# Editing an antibody against an HPt domain-containing protein

The target is an HPt domain-containing protein from *Rhodovarius crocodyli*, possibly just one domain of it.

Target sequence: MTRAYEAIDKIRSEVSTDYAGHQPSAVELSRLRSSLHALRGAASHVSDALPLSHCTPELLQAEGTILLAATAEVQAFRRRHPLGRRAA

Starting antibody Fv (heavy chain H: and light chain L:, each numbered sequentially): VH: EVQLQESGPSLVKPSQTLSLTCSVTGVSIKFLLANWIRKFPGNKFEYMGYIFVGDITYYNPSLKSRISFTRDTSKNQFYLKLNSVTTEDTATYYCAIGENKIWGAGTTVTVSS VL: DVVMTQSPVSLPVSLGDQASISCRSSQSVLGNNGNNLLHWFLQKPGQSPKLLIYKASNRNSGVPDRFSGSGSGTDFTFKISRVEAEDLGVYFCFQYAHLPPTFGGGTKLEIK

Here is the predicted structure of the unmutated complex.
């Protein structure tokens, strides 16, 4: 079972590896990294605090929303900066 | 870089509603915890609550039903309303984002007749 | 509510001294994933709080290595190995493992 913060860490690592040294996307990659950092922090809050403090259903549902947002941002970034076989 | 600034009245009369705005620059609040914290005279902090993704809120039970938060992600602002204030609500009010990682400068609110 | 007890309330030091601040919680702040959900902040006069140590023992970006945190569960310690003038102010511990999140009462670090 994978928590959203773990999935976001994997996505961050993959996109950073795939685009290492890719100059045309460097500014947008920096913006994406900042957005993913914020999303990862939000997911970590859900994961770290909820089991100790009686989570609400809304906060548990927010975990899925956060992961979907991270996935969508990365997918949009990859569409704007497609890489060939070496990126895949 | 990232900056937060609280704004609102510095003086409020008892029984009125305190309304504060936190304006954020340098990062979008859309997916961040947006927190309100206050510091009473005597160095006592109280965590008031947060607003989060999907406008999900948490309120400290000490504030019961007197408090409400909203936000406007298009303006990158989030808001506090505290109803029926008394002199015991006199404090410096801070906004903060994330898990209280970055704080605003704070705004001092005095409740006095 | 989880009570966070800091000691001492006031800590007079000479520049260059070591400083040690205790924070004790009335309930464990250890999370399911092994993280202690406890932060240390410094508030200097006229300034907003600054995060120094997150999750009990991790220095925030830009925080000098003379600052450290340790402990687990209910007992936590914050240390400054060599106090400098810029370190003066009030230190707070903060737990977010239990709702509502709560702060310690503060420890004022001041010159003898």
């Amino acid at each position: 079972m994978t928590r959203a913060y773990e999935a976001i860490d994997k996505i961050r690592s993959e996109v950073s590896t795939d685009y290492a040294g890719h100059q045309p996307s460097a500014v947008e990659l920096s913006r994406l990294r900042s957005s993913l950092h914020a999303l990862r922090g939000a997911a970590s809050h859900v994961s770290d605090a909820l089991p100790l403090s009686h989570c609400t259903p809304e906060l548990l549902q927010a975990e899925g929303t956060i992961l979907l947002a991270a996935t969508a941002e990365v997918q949009a970034f990859r569409r704007r900066h497609p890489l060939g076989r070496r990126a895949a | 870089e990232v900056q937060l600034q609280e704004s609102g009245p510095s003086l409020v009369k008892p029984s009125q509603t305190l309304s504060l705005t936190c304006s954020v620059t340098g990062v979008s609040i859309k997916f961040l915890l947006a927190n309100w914290i206050r510091k009473f005279p005597g160095n006592k902090f109280e965590y008031m609550g947060y607003i989060f993704v999907g406008d999900i809120t948490y309120y400290n039970p000490s504030l019961k039903s007197r408090i409400s938060f909203t936000r406007d992600t298009s303006k990158n602002q989030f808001y506090l309303k505290l109803n029926s204030v008394t002199t015991e609500d006199t404090a410096t009010y801070y906004c903060a984002i994330g898990e209280n990682k970055i704080w605003g400068a704070g705004t001092t609110v005095t409740v006095s007749s | 509510d989880v009570v966070m007890t800091q000691s001492p309330v006031s800590l007079p030091v000479s520049l260059g001294d070591q400083a040690s601040i205790s924070c004790r919680s009335s309930q464990s702040v250890l999370g399911n994933n092994g993280n202690n959900l406890l932060h240390w902040f410094l508030q200097k006069p006229g300034q907003s709080p600054k995060l120094l140590i997150y999750k009990a023992s991790n220095r925030n970006s830009g925080v000098p290595d003379r600052f450290s945190g340790s402990g687990s569960g209910t007992d936590f310690t914050f240390k400054i190995s060599r106090v400098e003038a810029e370190d003066l102010g009030v230190y707070f511990c903060f737990q977010y493992a239990h709702l509502p999140p709560t702060f310690g009462g503060g420890t004022k670090l001041e010159i003898k």

Every structure and binding change here is a computational prediction, unconfirmed by measurement.

## Candidate 1

The first edit puts aspartate in place of L:Asn33, in CDR-L1. The starting design, our incumbent, has no reliable pose, so its residues have no known contacts. Calculations indicate that the added negative charge disfavors complex formation. The pose stays uncertain, and the edit is dropped.

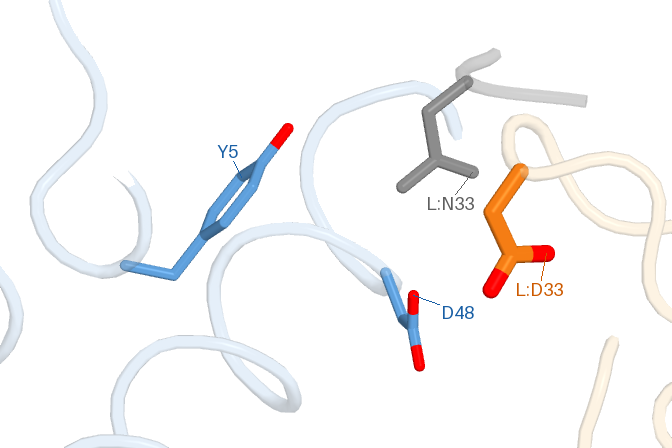
Aspartate in place of L:Asn33, with the old side chain gray, the new one orange, and target Tyr5 and Asp48 blue. Throughout, dashed lines are the polar contacts of just the one model drawn; some don't hold up in repeat predictions, and the text doesn't count them.

## Candidate 2

Serine goes in place of H:Leu33 in CDR-H1, and glycine in place of L:Asn33. Checked in silico, the pair looks like a downgrade. Both edits shrink side chains, but with no dependable pose, we can't say what is lost.

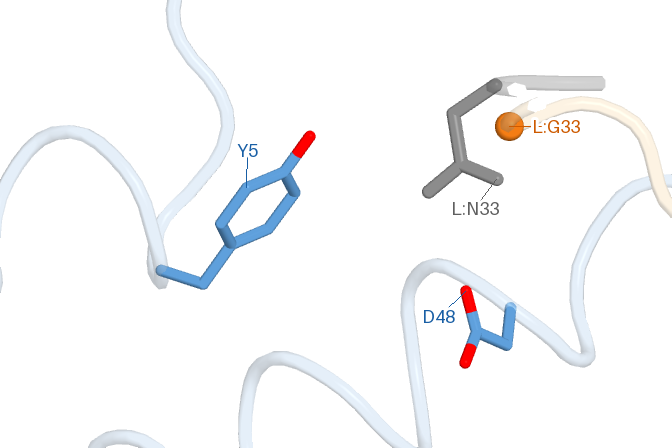
Glycine in place of L:Asn33, with target Tyr5 and Asp48.

## Candidate 3

Next come tyrosine in place of H:Phe52 in CDR-H2 and asparagine in place of L:Leu99 in CDR-L3. With these more polar residues, predicted affinity falls. The model still can't place the binder, so contacts offer no explanation.

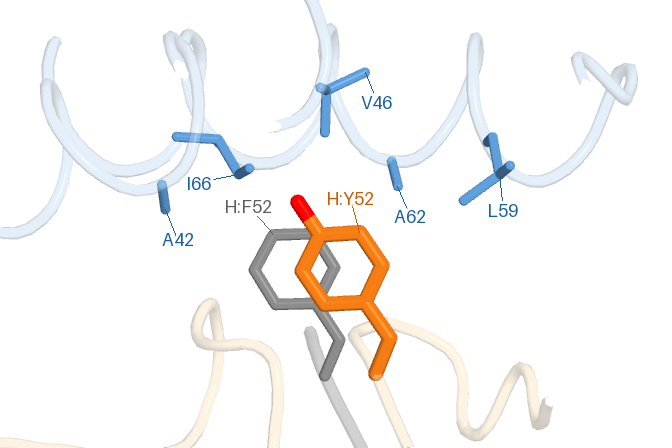
Tyrosine in place of H:Phe52, with target Ala42, Val46, Leu59, Ala62 and Ile66.

## Candidate 4

This candidate has arginine in place of L:Lys55 in CDR-L2 and methionine in place of L:His98 in CDR-L3. The computed verdict is reduced binding. The pose remains unresolved, and neither edit can be singled out.

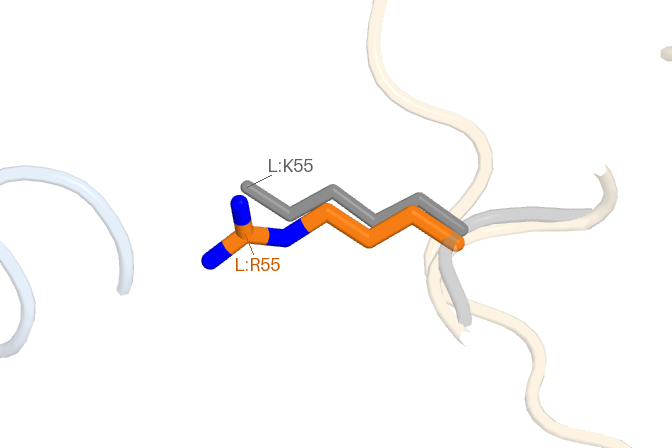
Arginine in place of L:Lys55, with the old binder laid onto the new pose and no target residue near enough to draw.

## Candidate 5

Lysine goes in place of H:Phe52, and asparagine in place of L:Tyr96 in CDR-L3. The modelled hold on the target is looser than the incumbent's. Losing two aromatic rings may cost packing surface, though there is no trustworthy pose to check.

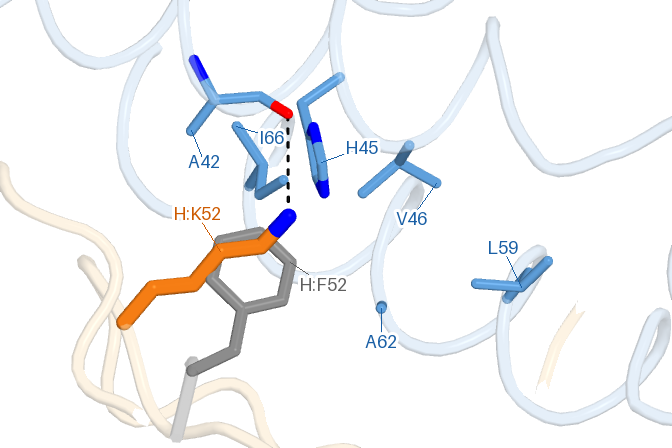
Lysine in place of H:Phe52, with target Ala42, His45, Val46, Leu59, Ala62 and Ile66.

## Candidate 6

Arginine in place of H:Lys30 preserves a positive charge in CDR-H1. Calculations indicate that the edit is roughly neutral toward complex formation. The arginine finds no lasting partner on the target, and the incumbent stays.

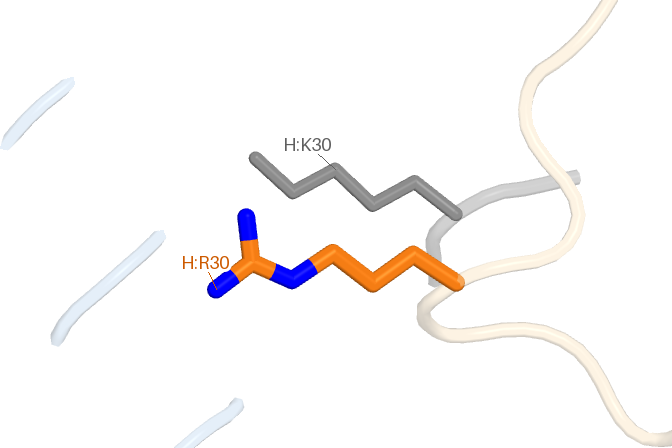
Arginine in place of H:Lys30, with no target residue within drawing range.

## Candidate 7

Leucine in place of H:Phe31 trades a CDR-H1 ring for a smaller, branched side chain. In silico, it looks like a step down. Ring size or shape may matter, but the pose is too uncertain to tell.

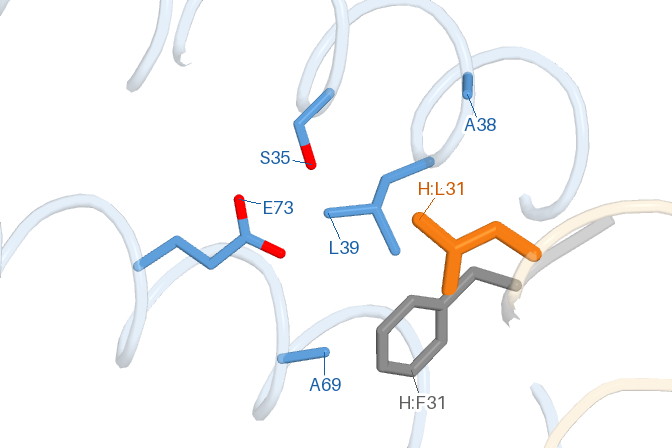
Leucine in place of H:Phe31, with target Ser35, Ala38, Leu39, Ala69 and Glu73.

## Candidate 8

Isoleucine goes in place of H:Val53, a CDR-H2 residue with no established contacts. Predicted affinity rises, making this the new incumbent.

The binder now has a credible pose, with H:Ile53 resting against Thr65 on a target helix. Isoleucine keeps valine's branching and adds one carbon, which plausibly gives it the reach to pack there.

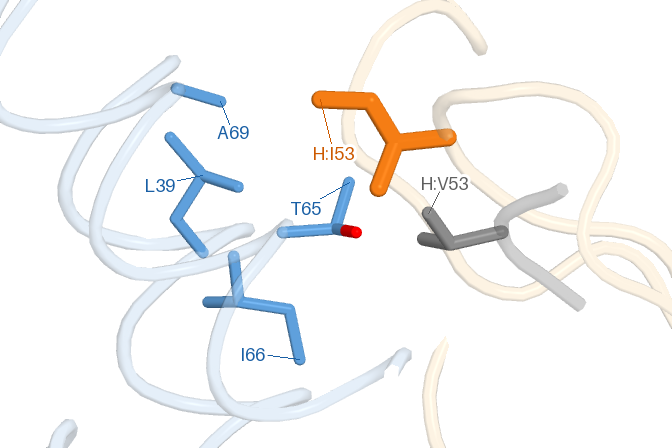
Isoleucine in place of H:Val53, with target Leu39, Thr65, Ile66 and Ala69.

## Candidate 9

Glutamine goes in place of H:Ile53, which touches target Thr65, and threonine in place of L:Leu99, which lies against target His54. The computed verdict is sharply reduced binding.

The pose becomes unreliable again. Making two hydrophobic contact residues polar probably undermines the packing, though their shares of the loss are unknown. H:Ile53 and L:Leu99 stay.

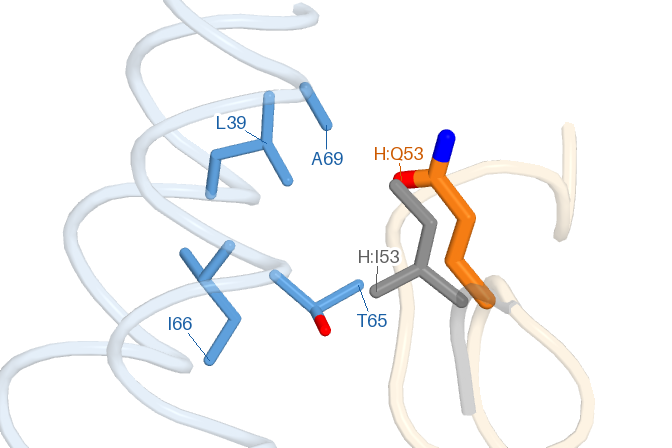
Glutamine in place of H:Ile53, with target Leu39, Thr65, Ile66 and Ala69.

## Candidate 10

Here we have tyrosine in place of H:Leu33 and arginine in place of H:Tyr50, in CDR-H2. The leucine packs against target Ala42 and His45, while the old tyrosine only grazes target Leu59. The modelled hold becomes much tighter, and both edits join the incumbent.

H:Tyr33 keeps the leucine's partners, and H:Arg50 forms a salt bridge with target Glu58. Elsewhere, H:Phe52 gains packing against target Ala62, H:Tyr58 meets target Glu58, and L:Asn32 hydrogen-bonds to the backbone of target Ser47. Charge pairing is an appealing explanation, but the larger ring at H:33 may also help seat the binder.

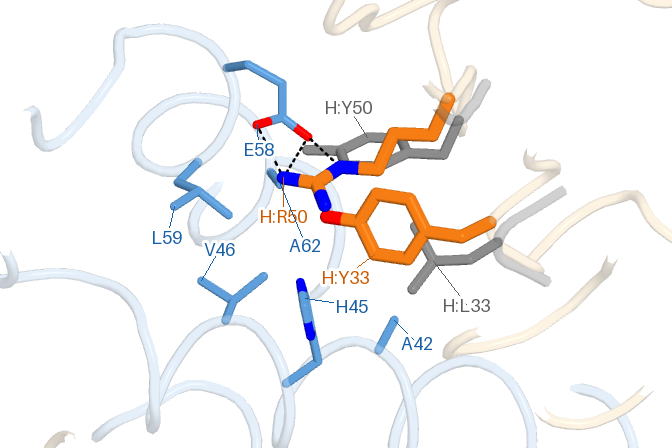
Tyrosine in place of H:Leu33 and arginine in place of H:Tyr50, with target Ala42, His45, Val46, Glu58, Leu59 and Ala62.

## Candidate 11

Glycine goes in place of H:Phe31, whose ring lies against target Ser35, Leu39, Ala69 and Glu73. Calculations indicate that this strongly disfavors complex formation.

No convincing pose survives. The ring spans two helical stretches of the target and likely acts as an anchor. Leucine also fell short here, which suggests that a smaller hydrophobe is not enough. The phenylalanine stays.

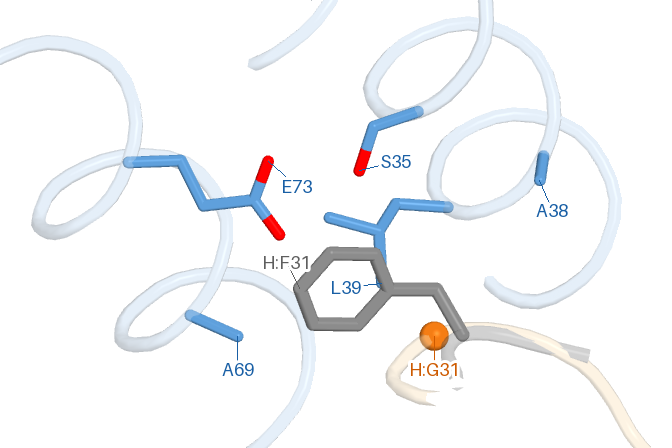
Glycine in place of H:Phe31, with target Ser35, Ala38, Leu39, Ala69 and Glu73.

## Candidate 12

Threonine goes in place of L:His98, which hydrogen-bonds to target Ser53. Checked in silico, it looks like a wash.

The threonine makes no consistent target contact, so the histidine's bond seems to add little, perhaps because water can replace it. The incumbent is unchanged.

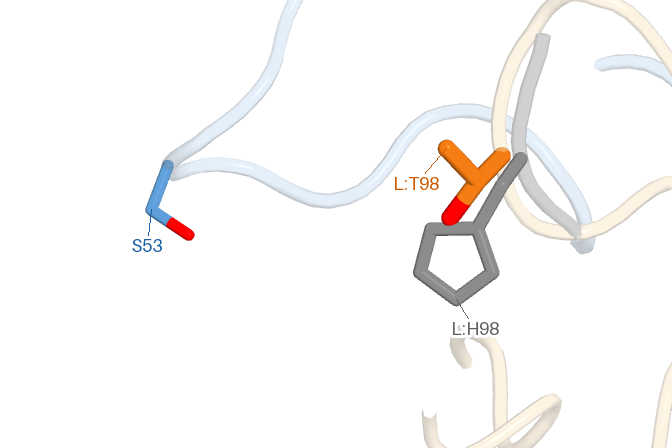
Threonine in place of L:His98, with target Ser53.

## Candidate 13

This candidate has tyrosine in place of H:Arg50, the salt-bridge partner of target Glu58, and serine in place of L:Asn32 in CDR-L1. The asparagine hydrogen-bonds to the target backbone at Ser47 and Asp48 and packs against Asp48 and Pro51. Predicted affinity falls steeply.

H:Tyr50 has no stable contact, and L:Ser32 keeps only target Pro51. H:Tyr58 loses target Glu58, L:Asn33 loses its bond to target Ser47, and L:Asn35 comes off target Asp48. Two separate patches appear to weaken, so neither edit takes sole blame. Both are dropped.

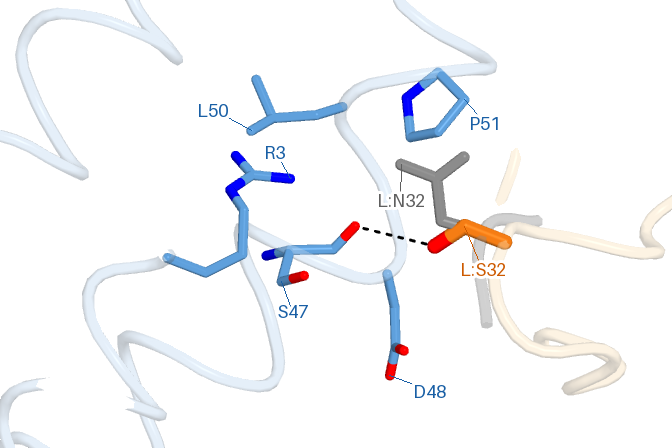
Serine in place of L:Asn32, with target Arg3, Ser47, Asp48, Leu50 and Pro51.

## Candidate 14

Leucine goes in place of H:Tyr33, which touches target Ala42 and His45, and asparagine in place of H:Tyr58, which packs against target Glu58. The computed verdict is much weaker binding, so both tyrosines stay.

H:Leu33 keeps the same partners, while H:Asn58 merely brushes target Leu59. H:Arg50 trades its salt bridge for a hydrogen bond to target His45, and H:Lys30 loses a salt bridge with target Glu73. H:Phe52 shifts from target Ala42 to Val46, and H:Ile53 picks up target Ile66. One or both rings may position the heavy chain so its charges can pair.

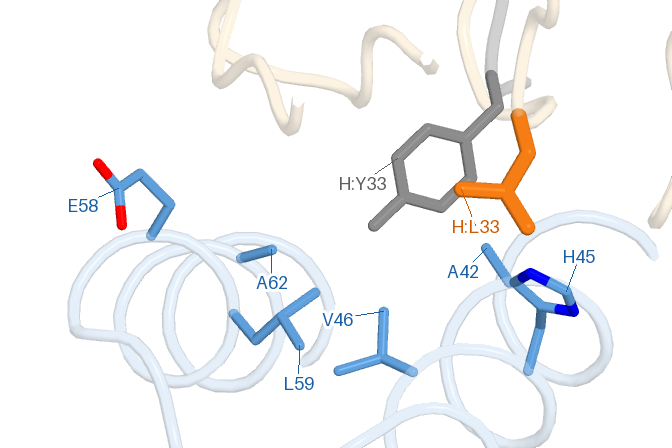
Leucine in place of H:Tyr33, with target Ala42, His45, Val46, Glu58, Leu59 and Ala62.

## Candidate 15

Tryptophan goes in place of L:Asn32, which contacts target Ser47, Asp48 and Pro51. Leucine goes in place of L:Ala97, a CDR-L3 residue just within reach of target Leu52. The modelled hold is tighter, and this becomes the incumbent.

L:Trp32 gives up the Ser47 bond but hydrogen-bonds to target Asp48 through its backbone and packs against Asp48, Pro51 and Leu52. L:Leu97 covers target Ala49 and Leu52. L:Asn33 gains packing on target Tyr5 and a backbone bond to Asp48, while the L:Tyr96 backbone bonds to target His45. Better burial of the hydrophobic patch around Leu52 probably outweighs two losses: the L:Lys55 salt bridge to target Asp48 and the L:Leu99 contact with target Thr56. The two edits' contributions can't be separated.

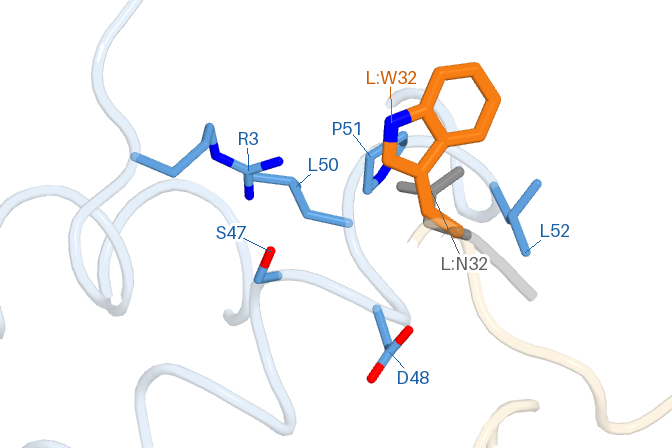
Tryptophan in place of L:Asn32, with target Arg3, Ser47, Asp48, Leu50, Pro51 and Leu52.

## What this target wants

Candidate 15 is the best design overall, with a confidently modelled interface and far better predicted binding than the start. It carries H:Tyr33, H:Arg50, H:Ile53, L:Trp32 and L:Leu97.

Final sequence: VH: EVQLQESGPSLVKPSQTLSLTCSVTGVSIKFLYANWIRKFPGNKFEYMGRIFIGDITYYNPSLKSRISFTRDTSKNQFYLKLNSVTTEDTATYYCAIGENKIWGAGTTVTVSS VL: DVVMTQSPVSLPVSLGDQASISCRSSQSVLGWNGNNLLHWFLQKPGQSPKLLIYKASNRNSGVPDRFSGSGSGTDFTFKISRVEAEDLGVYFCFQYLHLPPTFGGGTKLEIK

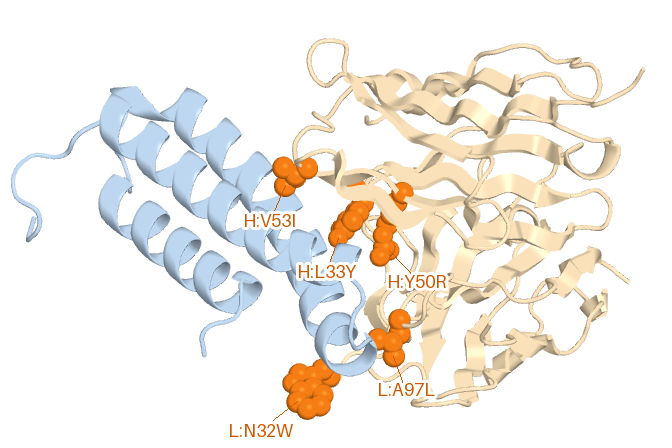
The whole final complex, with the target pale blue, the binder pale orange, and side chains that differ from the start as orange spheres.

On the heavy chain, the predictions favor large, mostly hydrophobic side chains against the target's helices. Single edits support phenylalanine at H:31, against target Leu39 and Ala69, and isoleucine at H:53, against Thr65. Paired edits point to arginine at H:50 for target Glu58, supported by tyrosines at H:33 and H:58, and to keeping H:Phe52 over target Ala42, Ala62 and Ile66.

On the light chain, they favor bulky hydrophobes at L:32 and L:97 around target Ala49, Pro51 and Leu52. Polar partners serve the neighboring stretch, with L:Asn33 and L:Asn35 bonding to target Ser47 and Asp48, and L:Lys55 to Ser44. L:98 appears more forgiving.

The predictions argue against shrinking the aromatic contacts, making the hydrophobic ones polar, or placing an acid at L:33, where target Asp48 would likely repel it.